# Editing a minibinder against nucleoside 2-deoxyribosyltransferase

The target, nucleoside 2-deoxyribosyltransferase from Variovorax guangxiensis: MPTRPRVYLAGPDVFRPDAEQHFAMLAAVCERHGLEALSPFDGEVDATSAQAIYDANMAKLRAADGVVANLAPFRGEEPDSGTVFEVGVAAARGVPVVGYGAQKLAPGLAGAVTLAESAEEAIRVMAGVLKQRP

The starting minibinder: MRYLSEEEYDEEIRKAAEKYRETPDPEDRAFIAGYLYALKEGRPDSDPEEIMRELREFFEELFQ

Folding the sequences together gives this model.
Amino acid sequence: MPTRPRVYLAGPDVFRPDAEQHFAMLAAVCERHGLEALSPFDGEVDATSAQAIYDANMAKLRAADGVVANLAPFRGEEPDSGTVFEVGVAAARGVPVVGYGAQKLAPGLAGAVTLAESAEEAIRVMAGVLKQRP
Amino acid sequence: MRYLSEEEYDEEIRKAAEKYRETPDPEDRAFIAGYLYALKEGRPDSDPEEIMRELREFFEELFQ
């Protein structure tokens, strides 16, 4: 009963007008690389509460074998703080993180993240990392 | 995750909190806040509601 590695898709992409389609596209890329995507639109979540949304995302992050994070500048020159928080959680849990959308990161964050040139490249890199796990 | 005693968790939490307070860059503070949250949650006797309350002040500062 082989279980595909699970990858949490972190990023401010939830604020896109086409967010649901965008995450579906990223999930399709994950499938092509043998990964199961965990995204904000998986499962049923009561969207009337910010706490319920946060709790659902943390549960997905806890279930993930890896994190692919959109670290593109958001509302200024820095990545989305919520996304960076999630990267910190992954780091403490020993979960590998591959980021994309950024050229330069703060020193602490840079030490925890492998950067890739695009979302698809990040997913491909993550697939390689997770295949090497015993 | 490697096994840590309750005392080892306490020490790692203190180190992370000190690093958070010493870190001037908001981006690294967000990273450290997430790291700190996960250390606190990993304790066997953790109270998720208390952890979230403590971190909401840090979280609000990071999202201003």

All structures and binding effects described here were computed, and none was measured.

## Helix 2 and the target's helical face

Step 1 applied F31K + L55P + R56M to the starting design, which served as the template, the best design so far. Binder F31, in helix 2, lay against target V87, G88, A91, G108, L109 and A112, while L55 and R56, in helix 3, had no lasting contacts. Against the target, the edits made for a worse predicted binder, with no reliable binding pose. A charge in that nonpolar pocket and a proline within a helix were both plausible causes.

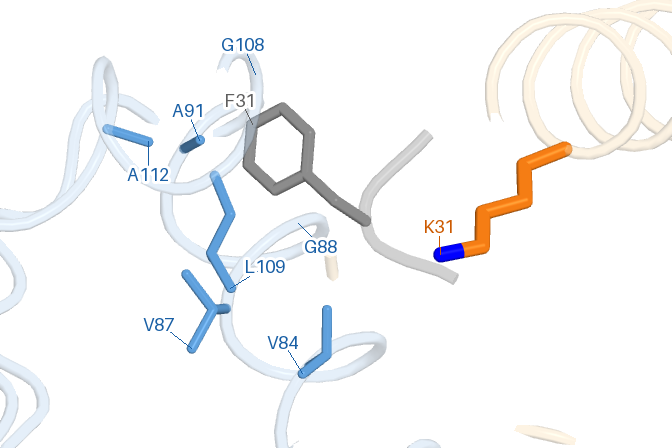
F31K, overlaid on the template's pose, is shown with target V87, G88, A91 and L109, with the old side chain gray, the new one orange and target residues blue. Dashes in these pictures mark polar contacts in a single prediction; the description keeps to bonds found in a majority of the models.

Step 2 was A38V, at a helix 2 alanine that rested on target V89. Adding it was expected to weaken binding. The variant could not be placed with confidence, suggesting that the site had little room for a branched side chain.

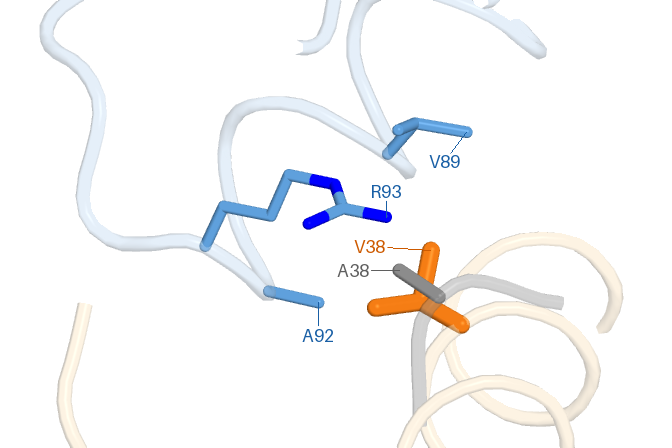
A38V, overlaid on the template's pose, is shown with target V89, A92 and R93.

Step 3 was E41D. Binder E41, further along helix 2, leaned on target R62 and formed salt bridges with R62 and R93. The edit brought essentially no shift in predicted binding. Aspartate kept both bridges, so charge probably mattered more than length. The template stayed as it was.

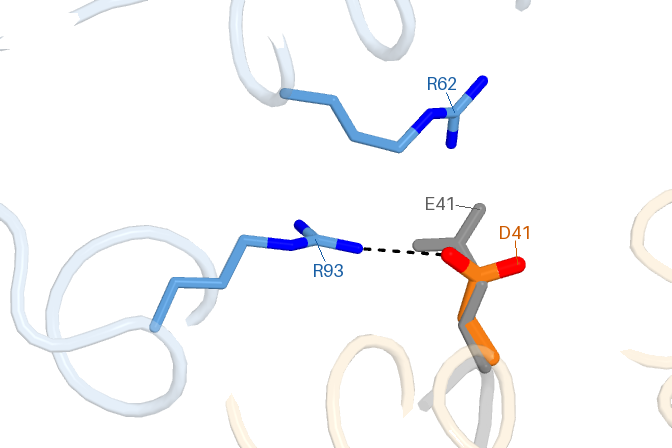
E41D is shown with target R62 and R93.

## Helix 2 and the neighboring target loops

Step 4 combined E27W + G34F. Binder E27 touched target P79, A106 and L109 and hydrogen-bonded to the A106 backbone, while G34 only grazed target F85, G88 and V89. The pair made for a worse binder in the prediction, and no dependable pose emerged. Tryptophan may have disrupted the hydrogen bond, or phenylalanine may have forced the helices apart.

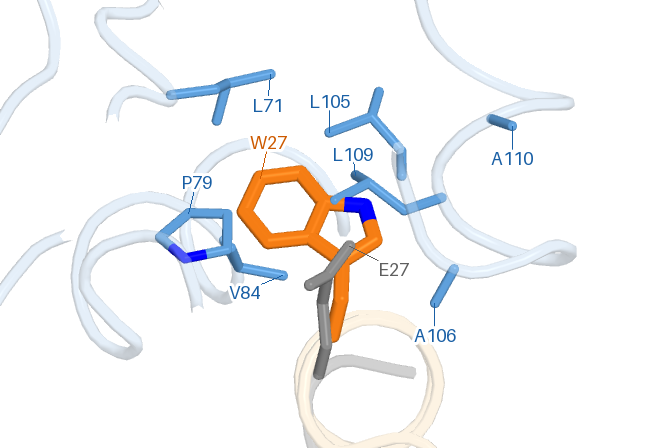
E27W, overlaid on the template's pose, is shown with target P79, V84, A106 and L109.

Step 5 combined E27Q + A30H, changing the same glutamate and an alanine that sat against target S81 and V84. Adding these edits was predicted to tighten binding, and the variant became the template. Q27 and H30 kept their predecessors' partners. Elsewhere, binder T23 reached target P107, and binder E41 stopped packing against target R62. Removing a negative charge near target E78 may have helped, as may the larger surface of histidine, but neither edit was tested alone.

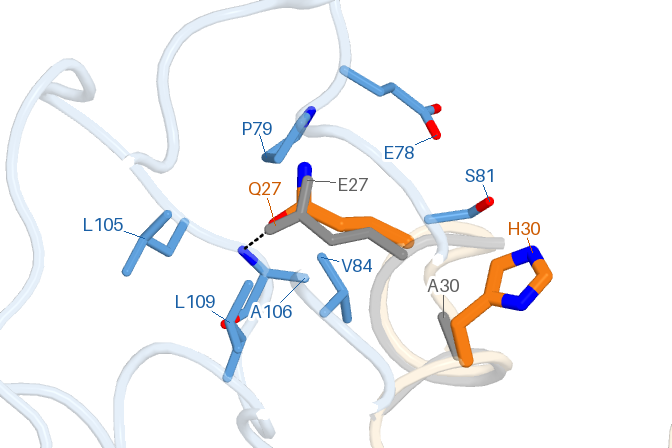
E27Q + A30H is shown with target E78, P79, S81, V84 and A106.

Step 6 was D25A + G34A. Binder D25, in the loop before helix 2, had been seen against target A106, and G34 lay just off target F85, G88 and V89. The result was a steep decline in predicted binding and no trustworthy pose. Even a methyl group may have crowded position 34, consistent with step 4, although losing an aspartate that could cap the helix was another explanation.

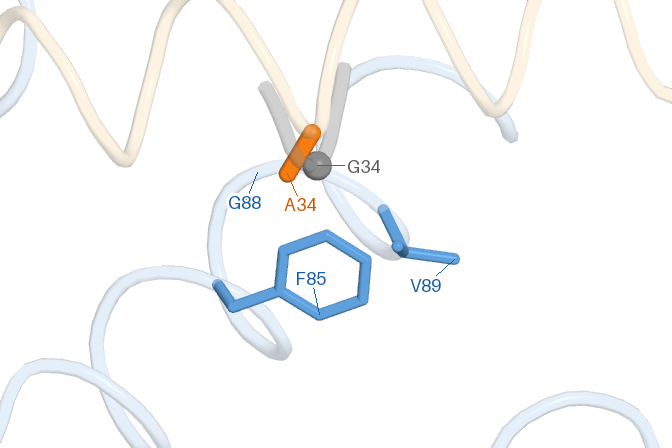
G34A is shown with target F85, G88 and V89.

Step 7 introduced D28E + R29K + A33L in helix 2. Binder D28 contacted target A106 and G108 and hydrogen-bonded to the backbone of G108 and L109. R29 had no regular partner, and A33 touched target F85. The set made for a far better predicted binder and became the template.

E28 kept the A106 contact and the G108 hydrogen bond, K29 remained free, and L33 lay on F85. Binder Q27 gained packing against target V84 and a hydrogen bond to the K104 backbone. Binder T23 and D25 lost their packing, and D25 now sat near the similarly charged target E78. Leucine may have covered the F85 ring more fully, but the gain belonged to the edits as a group.

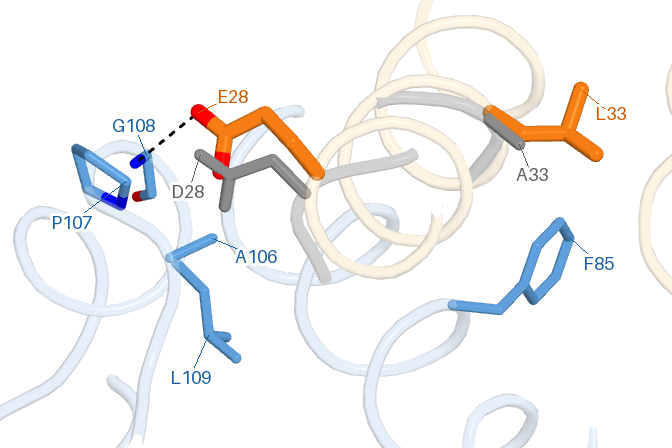
D28E + A33L is shown with target F85, A106, G108 and L109.

Step 8 was L39W, where the binder's leucine rested on target A92. Adding it was expected to make binding much weaker. Tryptophan still touched A92, and binder D25 and M52 picked up contacts. However, binder Q27 left target V84, Y37 left target M58, and Y35 lost a backbone hydrogen bond to target G88. The bulky ring probably shifted the whole helix.

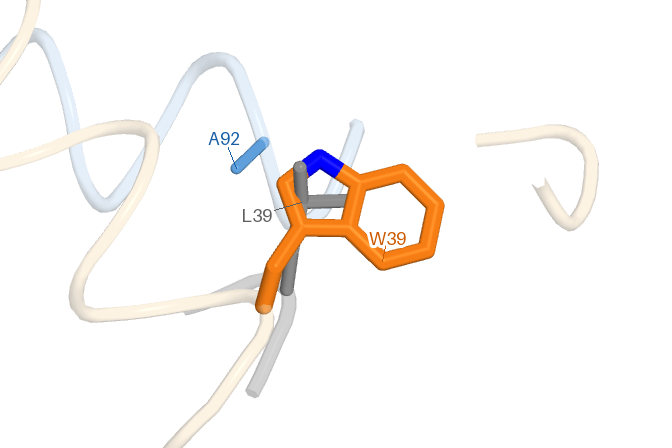
L39W is shown with target A92.

Step 9 combined Q27I + E28W. Binder Q27 hydrogen-bonded to target E78 and the backbone of K104 and A106, amid P79, V84, L105 and L109. Binder E28 touched target A106 and bonded to the G108 backbone. With these edits came a sharp fall in predicted binding. I27 touched only target E78, P79 and V84, W28 only G108, and the hydrogen bonds vanished. Binder F31, Y35 and Y37 also lost contacts. Hydrophobic bulk appeared to be a poor substitute for polar groups matched to the loop.

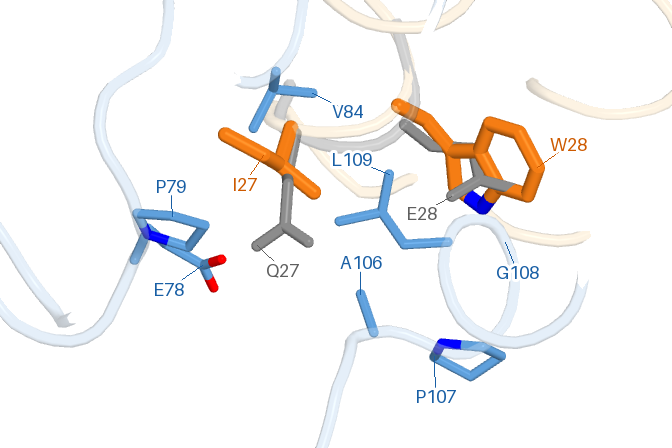
Q27I + E28W is shown with target E78, P79, V84, A106 and G108.

Step 10 was R2P + Q27A + Y35V. Binder R2, near the N terminus, had no stable contact, Q27 made the bonds just described, and Y35 lay over target G88, A91 and A92. The combination made for a worse predicted binder. P2 stayed unengaged, A27 scarcely reached the target, and V35 lost A91 and the backbone bond to G88. Binder L39 also left target A92, though Y37 and M52 gained contacts. The smaller side chains probably gave up too much, and the proline may have contributed.

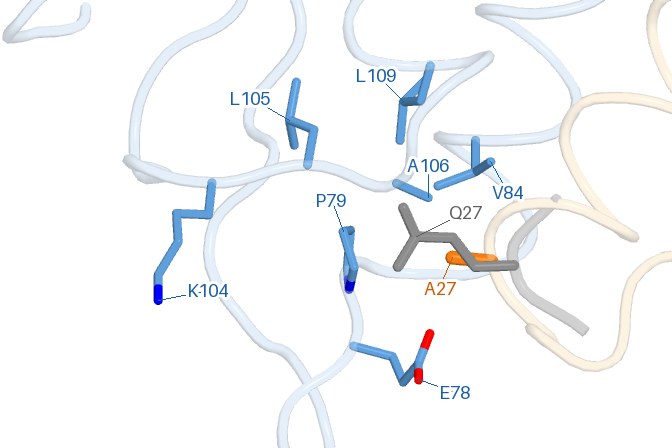
Q27A is shown with target E78, P79, V84 and A106.

## Large side chains along helix 2

Step 11 was Y37L, at a binder tyrosine that touched target M58 and F85. Adding it was predicted to make binding tighter, and it was carried into the template. L37 touched only F85, and binder E41 lost its salt bridge to target R93. These losses did not explain the gain, though a compact aliphatic group may have fitted the ring better.

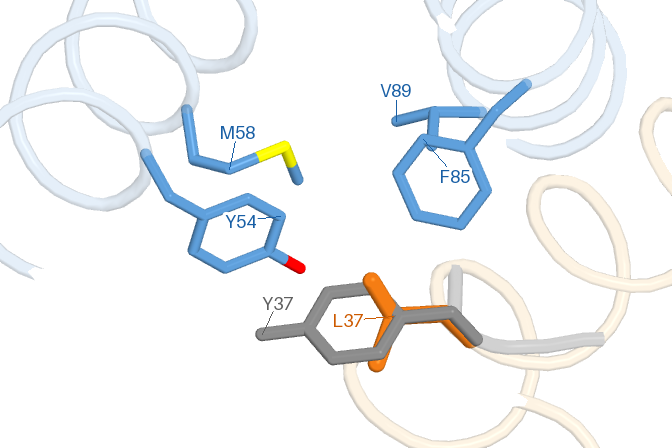
Y37L is shown with target Y54, M58, F85 and V89.

Step 12 combined F31L + Y35L. Binder F31 occupied the pocket between target V87, A91, L109 and A112, and Y35 covered target G88, A91 and A92. The outcome was a large decline in predicted binding, with no well-defined pose. Since leucine is also hydrophobic, ring size or flatness probably mattered at one or both positions.

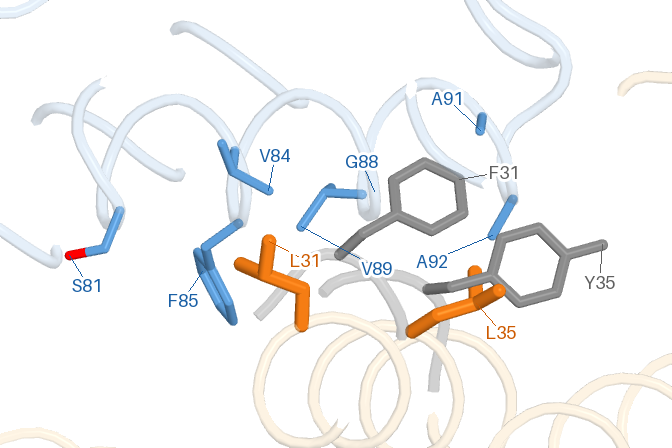
F31L + Y35L, overlaid on the template's pose, is shown with target G88, A91 and A92.

## The interface rim and helix 1

Step 13 was M1R + E41I. Binder M1 brushed target R93, and E41 formed a salt bridge with target R62. The pair made for a far worse binder in the model, and its placement was uncertain. One edit put a positive charge near the target's arginines and the other removed a negative one, so unfavorable electrostatics was a likely cause.

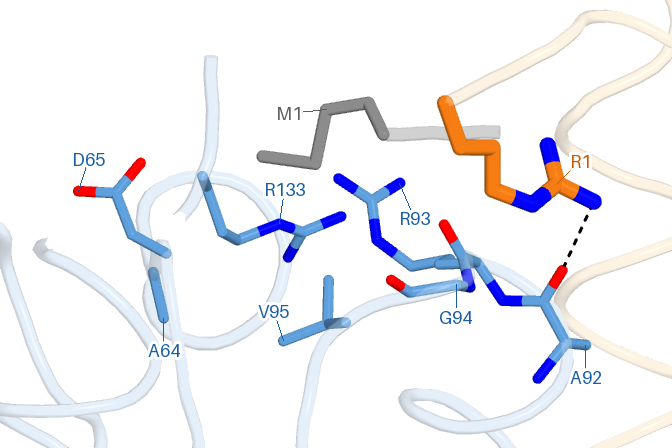
M1R is shown with target D65, A92 and R93.

Step 14 combined R2P + E12R + Y20L. Binder R2 now grazed target A92, while E12 and Y20, in helix 1, had no consistent target contact. Adding these edits was expected to weaken binding greatly. None of the new residues engaged the target, yet binder F59 lost target F85, and binder F63 lost target S81 and G82. An indirect change in the binder's fold may have been responsible.

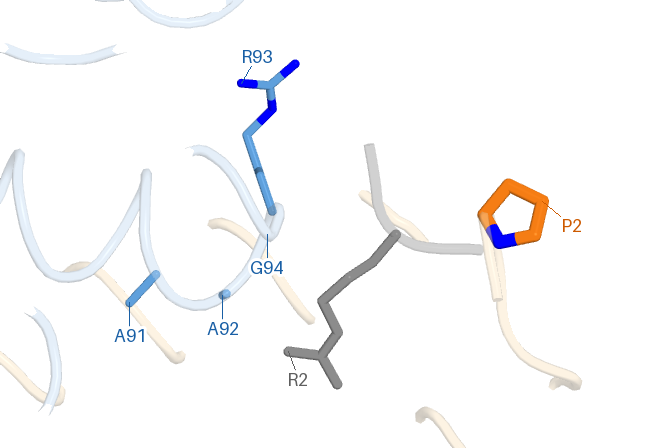
R2P is shown with target A91, A92, R93 and G94.

Step 15 was R2P + E6K + Y9F, pairing the same terminal edit with changes at helix 1 positions that made no sustained target contact. Predicted binding dropped steeply. The new residues stayed clear of the target. Binder D25 regained target A106, but Q27, F59 and F63 lost target V84, F85 and S81, respectively. The effect again seemed indirect, and although R2P recurred in weaker variants, it was never isolated.

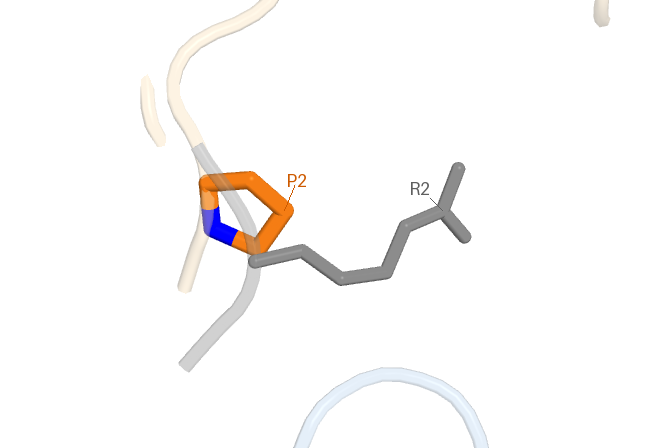
R2P is shown with the earlier binder overlaid on the new pose and no target residue near enough to draw.

Step 16 tested E6K alone, at a binder glutamate with no target partner. It made for an essentially unchanged predicted binder and was not kept. The lysine also found no partner, which pointed to R2P, Y9F or the combination as the cause of the decline in step 15.

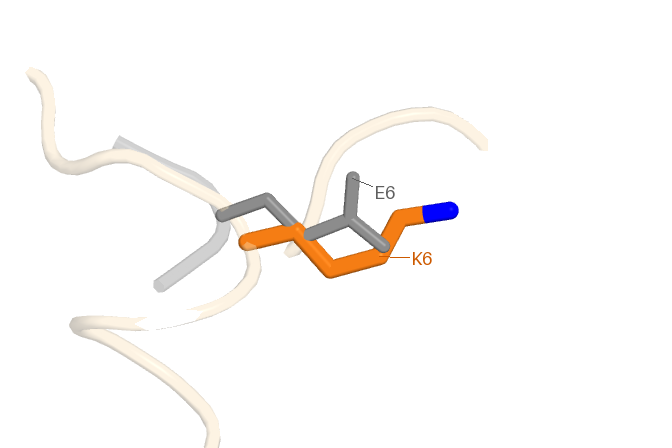
E6K is shown with no target residue near enough to draw.

## What the target favored

The best design carried E27Q + D28E + R29K + A30H + A33L + Y37L. It had a confidently modelled interface and was predicted to bind far better than the starting design.

Its sequence: MRYLSEEEYDEEIRKAAEKYRETPDPQEKHFILGYLLALKEGRPDSDPEEIMRELREFFEELFQ

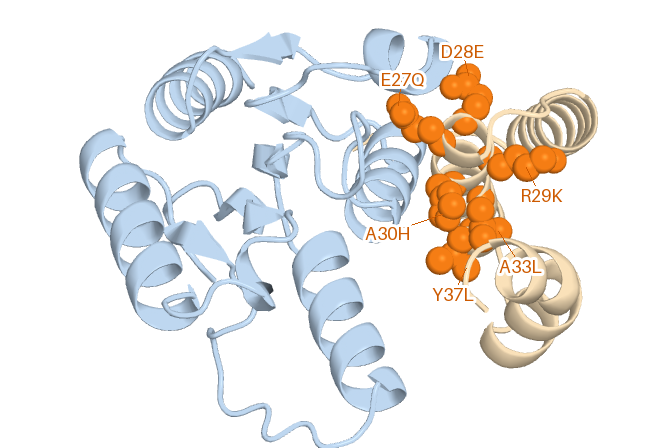
The final complex is shown with the target pale blue, the binder pale orange and the side chains that differ from the start as orange spheres.

The predictions favored an interface carried by binder helix 2. At one end, Q27 and E28 supplied hydrogen bonds to target E78 and the backbone of A106 and G108, while H30 covered target S81 and V84. In the middle, aromatic F31 and Y35 lay on the small and nonpolar residues around target G88 and A91. Binder L33, L37, F59 and F63 gave target F85 a hydrophobic surround. At the other end, an acidic residue at binder position 41 met target R62.

The predictions also favored keeping binder G34 and A38 small and L39 modest in size. They argued against nonpolar replacements at 27, 28 or 41, loss of the rings at 31 and 35, and arginine or proline at the N terminus, although those warnings came from combined edits. Only the preferences for alanine over valine at 38, leucine over tryptophan at 39 and leucine over tyrosine at 37 rested on single edits.